Engineer: The target is an (S)-ureidoglycine aminohydrolase cupin domain-containing protein from Microbacteriaceae: MTAVEGLDPVVALAVDVPLDAVQVDDVLDGEPATGTVVLGEFDGREYGVWEITPGAMSDVENDEFFVVVAGAGSVEFLDDEVVVHLVPGSVMTLSAGARTIWTVTQTLRKVWMAT

The starting nanobody, numbered sequentially along its chain, is: QVQLQESGGGLVQAGGSLRLSCAASGNIDSIYSMGWYRQAPGKERELVASINVLDFTHYADSVKGRFTISRDNAKNTVYLQMNSLKPEDTAVYYCAARLRSRYSGGGPDPSAYYYWGQGTQVTVSS

Here is the predicted structure of the unmutated complex.
């Protein structure tokens, strides 16, 4: 099988995502760790894989589209007072400036694209 | 670039209080958290207290109940109120700002996103 440049798919679940501990002032529970791998750009927009291990952390989001490919957890949107539950196959967007709490029960991996 | 200006250090007797201030300027919209680290001679720099833009805080165990971090967003300034000071609190105190990552939950090595003040000496006499 001969690879054709630009036509070799990446298997998101097989990507090695190096993880670092979440900074302590962002940790709300447990010892979560996160990591990001940028896979490329499409139309000037970065896309990649992100992973988080069990625990809870606070964050401020960027404009992004994502698909969950593994794991389980939830995201609370503090300004909207809404909790969204995430499972493999979940698709949604994040708006820049959104104040969130991620609560992860099973190591969660998402494919994301900056928007 | 972010610039940090510390003030408020000095000499104080054990049991006394000091208030440190750190004003941020420059590209301040990228700052995600600010805080204080300290370093005593021959020791490693250690986190004392920090506060992020969501107002979540963290304190080293050795200072809990004695030190309080707060933020004045209008002035882009964080304060460290240090009460019940002990000789063990003697150190150079550094203000630090951690920048917001472009990626959810942080990117590569978060320590690469820090800016540091020049430090202010706190000396607690017995």
């Amino acid at each position: 099988m001969t690879a054709v440049e630009g036509l070799d798919p990446v298997v998101a679940l097989a990507v090695d995502v190096p993880l670092d501990a979440v900074q302590v002032d962002d940790v709300l529970d447990g010892e979560p760790a996160t990591g990001t791998v940028v896979l490329g750009e499409f139309d000037g927009r970065e896309y990649g894989v992100w992973e988080i291990t069990p625990g809870a952390m606070s964050d401020v989001e960027n404009d992004e589209f994502f698909v969950v490919v593994a794991g389980a957890g939830s995201v609370e949107f503090l300004d909207d007072e809404v909790v969204v539950h995430l499972v493999p196959g979940s698709v949604m967007t994040l708006s820049a400036g959104a104040r969130t709490i991620w609560t992860v029960t099973q190591t969660l991996r998402k494919v994301w694209m900056a928007t | 670039q972010v610039q940090l200006q510390e003030s408020g250090g000095g000499l104080v007797q054990a049991g006394g209080s000091l208030r440190l201030s750190c004003a941020a300027s420059g590209n301040i919209d990228s700052i995600y958290s600010m805080g204080w680290y300290r370093q005593a001679p021959g020791k490693e720099r250690e986190l004392v207290a920090s506060i992020n833009v969501l107002d979540f805080t963290h304190y080293a165990d050795s200072v809990k109940g004695r030190f309080t971090i707060s933020r004045d967003n209008a002035k882009n300034t964080v304060y460290l109120q240090m009460n019940s000071l002990k000789p063990e609190d003697t150190a150079v105190y550094y203000c630090a700002a951690r920048l917001r990552s472009r990626y959810s939950g942080g990117g590569p090595d978060p320590s690469a996103y820090y800016y540091w003040g020049q430090g202010t000496q706190v000396t607690v006499s017995s």

Analyst: Every structure and binding outcome here is computed, and none is measured.

Engineer: The first trial is R100N, in CDR3. The binder's Arg100 lies against target Val60 and hydrogen-bonds to Asn62 and the backbone of Glu61. How does the mutation affect the thermodynamic favourability of binding?

Analyst: It is predicted to go down, so the starting design remains the baseline. Asn100 keeps no stable contact with the target, probably because it is too short to span the gap.

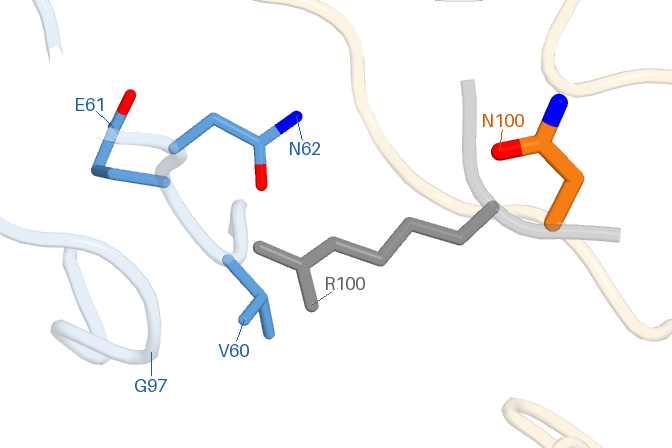
R100N beside target Val60, Glu61 and Asn62, with the old side chain gray, the new one orange and the target's residues blue. Dashes in these pictures mark polar contacts in a single prediction; a bond that most other predictions lack is treated as absent in the text.

Engineer: In CDR3, Ser104 hydrogen-bonds to target Glu64 and rests against Trp50, which its backbone also bonds to. If I order the S104Y variant, should I expect better or worse binding?

Analyst: Better; predicted binding improves, and this becomes the baseline. Tyr104 loses the bond to target Glu64 but keeps the backbone bond to Trp50. It touches target Val22, Asp26, Thr34, Met57 and Asp59, and hydrogen-bonds to Asp26 and the Gln23 backbone. The binder's Arg100 also gains a salt bridge to target Asp59 and a bond to the Val60 backbone. The larger side chain likely fills space that serine leaves empty.

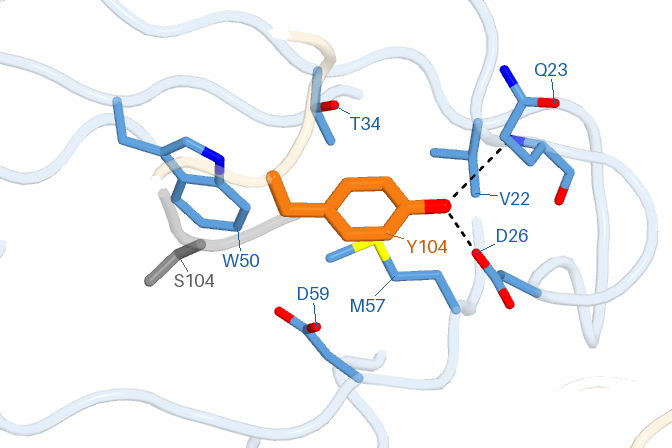
S104Y among target Val22, Gln23, Asp26, Thr34, Trp50, Met57 and Asp59.

Engineer: Tyr32, in CDR1, now leans on target Val60. How does Y32H stack up against the baseline?

Analyst: Ahead of it in predicted binding, so the mutation is kept. His32 trades that contact for a hydrogen bond to target Asp26, while the binder's Arg100 loses its salt bridge to target Asp59. A compact polar ring may suit this acidic patch better.

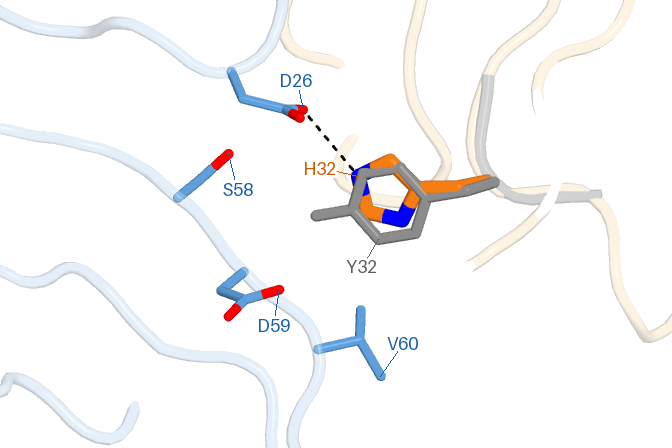
Y32H with target Asp26, Ser58, Asp59 and Val60.

Engineer: On this baseline, Arg100 still contacts target Val60, Glu61 and Asn62. What does R100N do to the favourability of binding here?

Analyst: The computed favourability falls. Asn100 only grazes target Val60, and both hydrogen bonds disappear. The binder's Tyr104 picks up packing against target Gln23, which apparently cannot make up for arginine's reach.

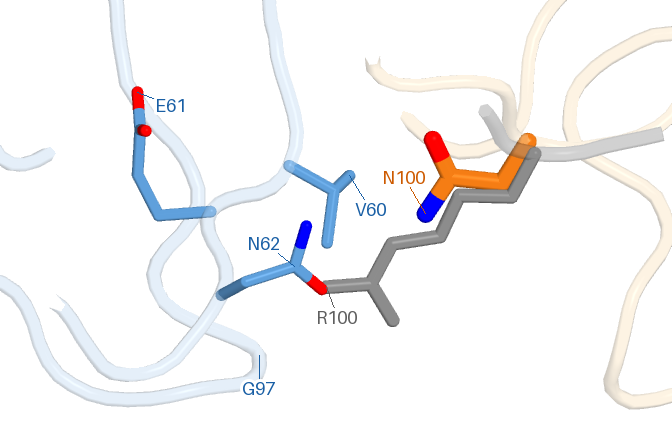
R100N near target Val60, Glu61 and Asn62.

Engineer: His58, in CDR2, sits against target Val24 and Asp25. I'm considering ordering H58L. Does it bind better or worse?

Analyst: Worse; predicted binding drops. Leu58 touches the same two residues, but the binder's Ser50 loses its packing and hydrogen bond with target Asp25. Histidine may support a polar arrangement around that carboxylate in a way leucine cannot.

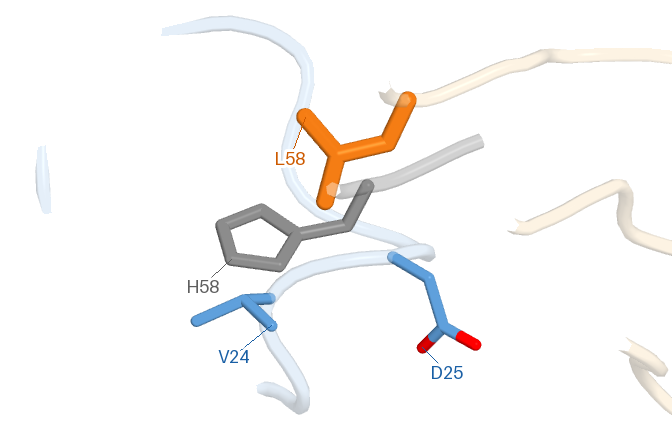
H58L beside target Val24 and Asp25.

Engineer: R100G removes the binder side chain that reaches target Val60, Glu61 and Asn62. Where does it stand against the baseline?

Analyst: Behind it, as modelled. Gly100 merely brushes target Asp59 and Val60, and the binder shifts. Its Ser33 and Ser50 lose their hydrogen bonds to target Asp25. Its His32 now lies against target Asp26 and bonds to the Ser58 backbone instead, while its Asp29 meets target Ala96. That suggests arginine helps hold the whole binder in position.

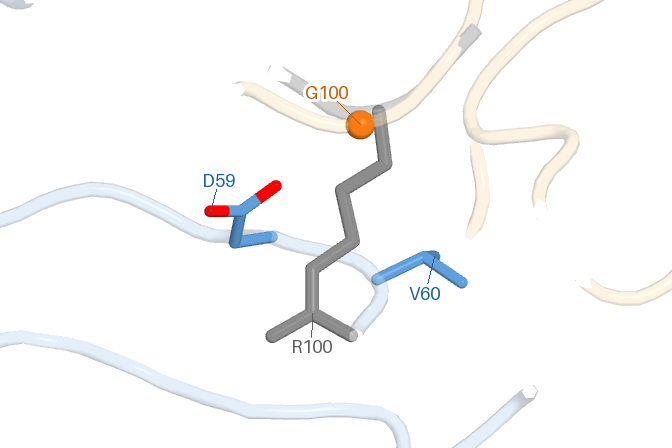
R100G with target Asp59 and Val60, the old binder laid onto the new pose.

Engineer: Gly106, in CDR3, has only glancing contact with target Asp20 and Thr34. How does G106A affect the favourability of binding?

Analyst: It is essentially unaffected in the prediction, and glycine stays. Ala106 just skims target Asp20, so a methyl group seems to add little useful surface.

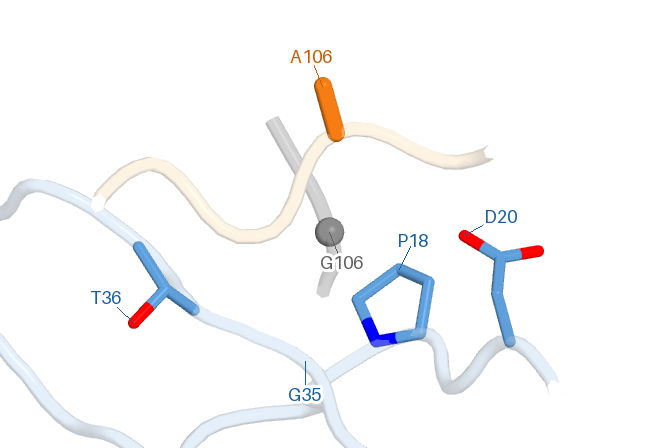
G106A near target Pro18, Asp20, Gly35 and Thr36.

Engineer: R100V puts a branched hydrophobic residue where the binder's arginine meets target Val60, Glu61 and Asn62. Would I be ordering a better or worse binder?

Analyst: A worse one, by prediction. Val100 finds no lasting contact and the binder moves, with its Tyr103 losing target Val38 and the hydrogen bond to Glu46. Valine presumably lacks both the length and the polar tip used here.

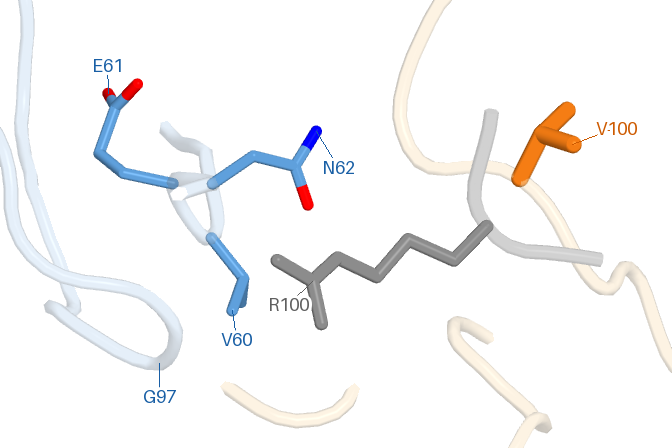
R100V with target Val60, Glu61 and Asn62.

Engineer: Ser33, in CDR1, hydrogen-bonds to target Asp25. How does S33T compare with the baseline?

Analyst: Far behind it in predicted binding. The binder cannot be placed reliably, so there are no new contacts to interpret. Threonine retains a hydroxyl, and its extra methyl may crowd a tight site, but that is only an inference.

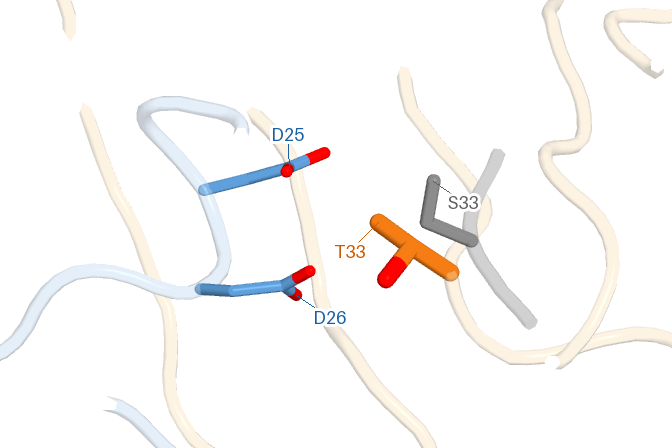
S33T beside target Asp25 and Asp26.

Engineer: Ser50, in CDR2, also touches and hydrogen-bonds to target Asp25. What happens to the favourability of binding with S50D?

Analyst: It is predicted to fall steeply, and no trustworthy bound arrangement emerges. The likely cause is that a hydrogen-bond donor becomes a negative charge right beside the target's carboxylate.

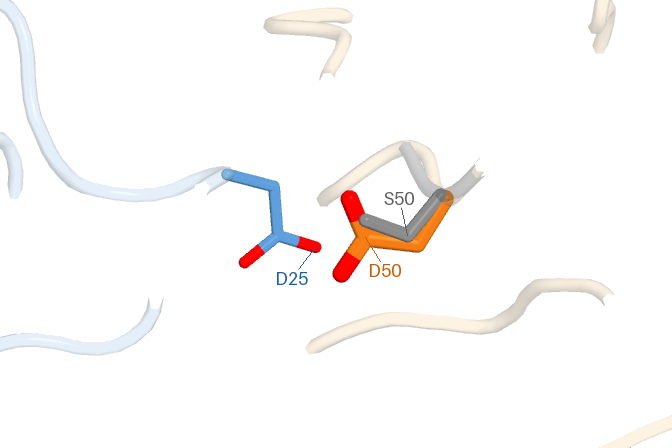
S50D with target Asp25, the variant laid onto the earlier design's pose.

Engineer: The binder's Tyr104 contacts target Val22 and Asp26, with hydrogen bonds to Asp26, the Gln23 backbone and, through its own backbone, Trp50. Is Y104F a better or worse variant to order?

Analyst: Neither; expected binding is about the same, and tyrosine stays. Phe104 loses those bonds and settles against target Trp50 and Asp59. The hydroxyl appears dispensable when the ring can find other packing.

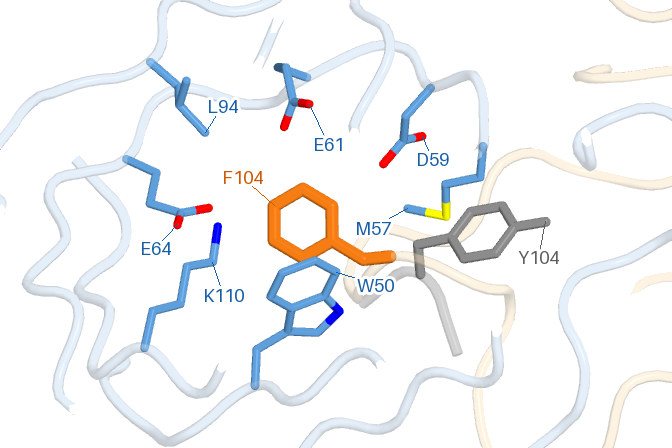
Y104F among target Trp50, Met57, Asp59, Glu61 and Lys110.

Engineer: Next door, Tyr103 lies on target Thr36, Val38 and Trp112 and hydrogen-bonds to Glu46. How does Y103W measure up?

Analyst: Roughly level in the prediction, so it isn't adopted. Trp103 keeps target Thr36 and Val38 but loses Trp112 and the Glu46 bond. The contacts don't explain why those losses cost so little.

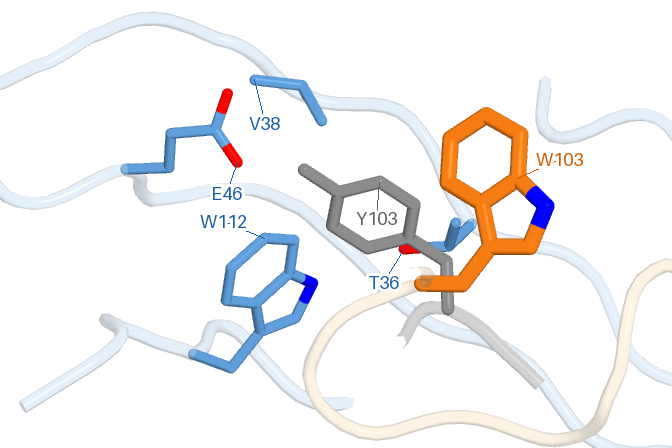
Y103W with target Thr36, Val38, Glu46 and Trp112.

Engineer: Back at the binder's Gly106, which hardly reaches target Asp20 and Thr34, how does G106L change the favourability of binding?

Analyst: The predicted favourability goes up, making this the baseline. Leu106 packs against target Gln23, although the binder's Tyr103 loses target Val38 and its Glu46 bond. Leucine is probably long enough to reach a surface that glycine and alanine miss.

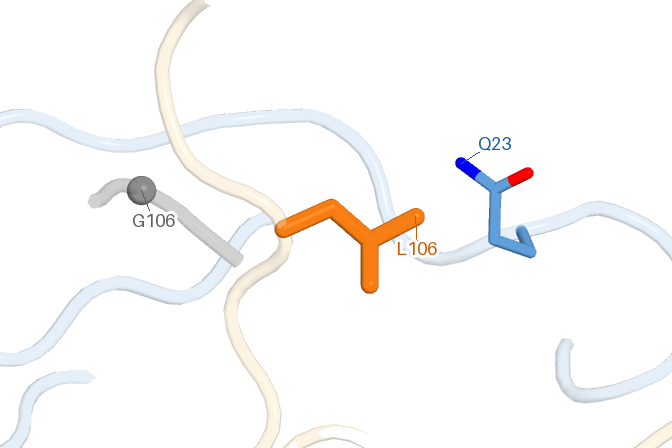
G106L beside target Gln23, the old binder laid onto the new pose.

Engineer: The binder's Arg100 now has just its hydrogen bond to target Asn62. If I order R100L, is binding better or worse?

Analyst: Much worse; predicted binding drops sharply. Leu100 scarcely meets target Val60, and the binder repositions. Its Arg102 gains a salt bridge to target Asp59, but its Tyr103 loses target Thr36, and its Tyr104 loses target Val22 and the Gln23 backbone bond. Arginine's length and positive charge near this acidic stretch may matter more than its contacts suggest.

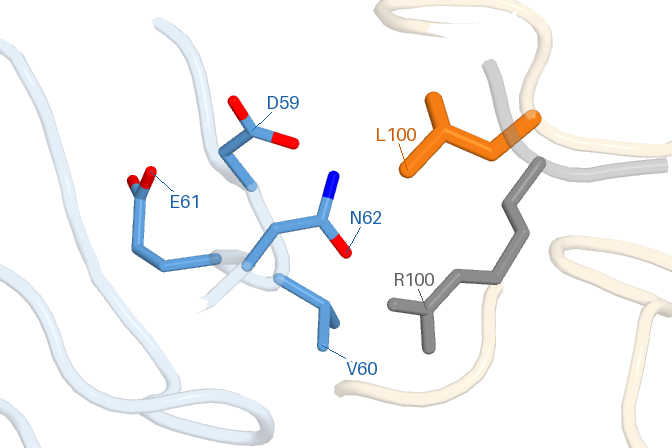
R100L with target Asp59, Val60, Glu61 and Asn62.

Engineer: Leu54, in CDR2, nestles against target Ser58, Asp59, Val60 and Arg99. How does L54F fare against the baseline?

Analyst: It falls behind in computed binding. Phe54 keeps all those neighbours and adds target Leu78, so the contacts alone don't account for the drop. The rigid ring may fit less comfortably than leucine.

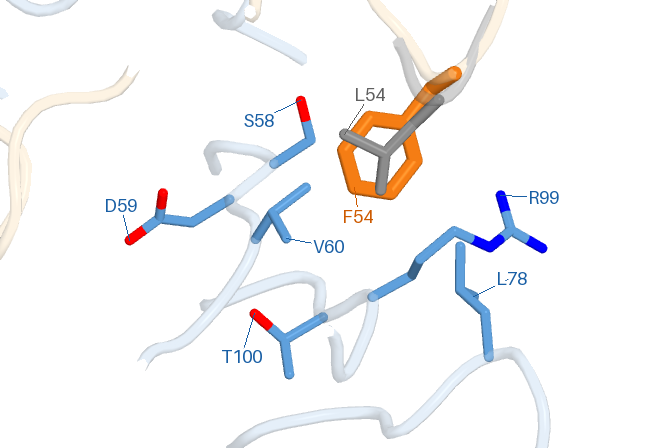
L54F among target Ser58, Asp59, Val60, Leu78 and Arg99.

Engineer: Ile51, also in CDR2, makes only marginal contact with target Asp25. Does I51V alter the favourability of binding?

Analyst: It is predicted to stay about the same, and isoleucine is retained. Val51 is just as peripheral to target Asp25, so the missing carbon probably contributes little to the interface.

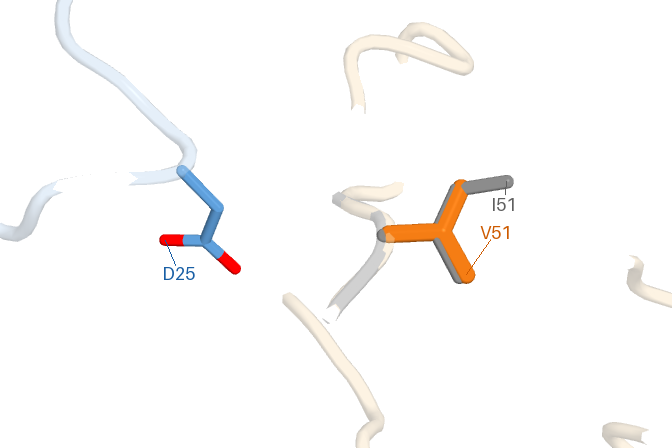
I51V near target Asp25.

Engineer: The binder's Tyr104 currently touches target Val22, Asp26, Thr34, Met57 and Asp59. It bonds to Asp26 and the Gln23 backbone, and its own backbone bonds to Thr34 and Trp50. Would Y104Q bind better or worse if I ordered it?

Analyst: Neither; modelled binding is similar, so the baseline holds. Gln104 keeps the backbone bonds to target Thr34 and Trp50, lies against Trp50, and hydrogen-bonds to Asp59, Glu61 and Lys110. The binder's Tyr103 regains target Val38 and Glu46. New polar contacts seem to offset the lost ring, suggesting that reach matters more here than aromaticity.

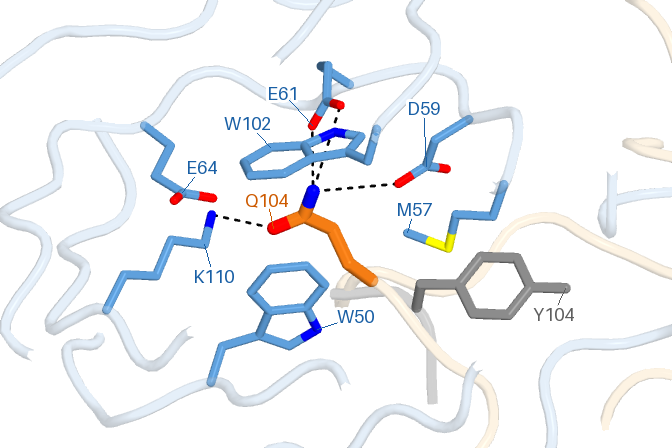
Y104Q among target Trp50, Met57, Asp59, Glu61 and Lys110.

Engineer: I51A trims more from the binder's Ile51, at the fringe of target Asp25. How does it stack up against the baseline?

Analyst: Roughly level in predicted binding, and it isn't carried forward. Ala51 still only brushes target Asp25, consistent with this side chain doing little at the interface.

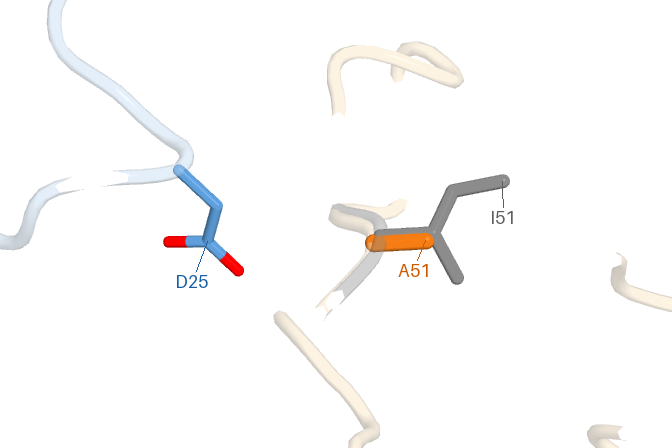
I51A near target Asp25.

Engineer: Which design is best overall?

Analyst: The one carrying Y32H, S104Y and G106L. It is predicted to bind far better than the start, with a confidently modelled interface: QVQLQESGGGLVQAGGSLRLSCAASGNIDSIHSMGWYRQAPGKERELVASINVLDFTHYADSVKGRFTISRDNAKNTVYLQMNSLKPEDTAVYYCAARLRSRYYGLGPDPSAYYYWGQGTQVTVSS

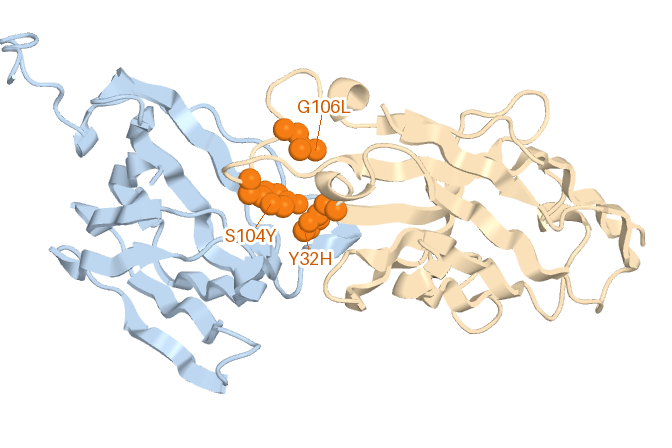
The whole final complex, with the target pale blue, the binder pale orange and the side chains that differ from the start as orange spheres.

Engineer: So what does this target want from a binder?

Analyst: The predictions favour hydrogen-bond donors and positive charge around target Asp25 and Asp26. The binder supplies small serines at 33 and 50, along with His32, Asn52 and Arg98, which forms salt bridges to both aspartates. Its His58 lies alongside, while its Leu54 and Phe56 cover the surface around target Ser58.

In CDR3, they favour arginine at 100, reaching target Asn62, over every replacement tried. Position 103 accepts tyrosine or tryptophan against target Thr36. Position 104 prefers something larger than serine near target Trp50, with tyrosine, phenylalanine and glutamine all serving. At 106, leucine provides the reach to target Gln23, while position 51 tolerates smaller side chains without benefit.

The predictions argue most strongly against threonine at binder position 33, aspartate at 50 and leucine at 100. They also disfavour phenylalanine at 54 and leucine at 58, even though both keep their target contacts.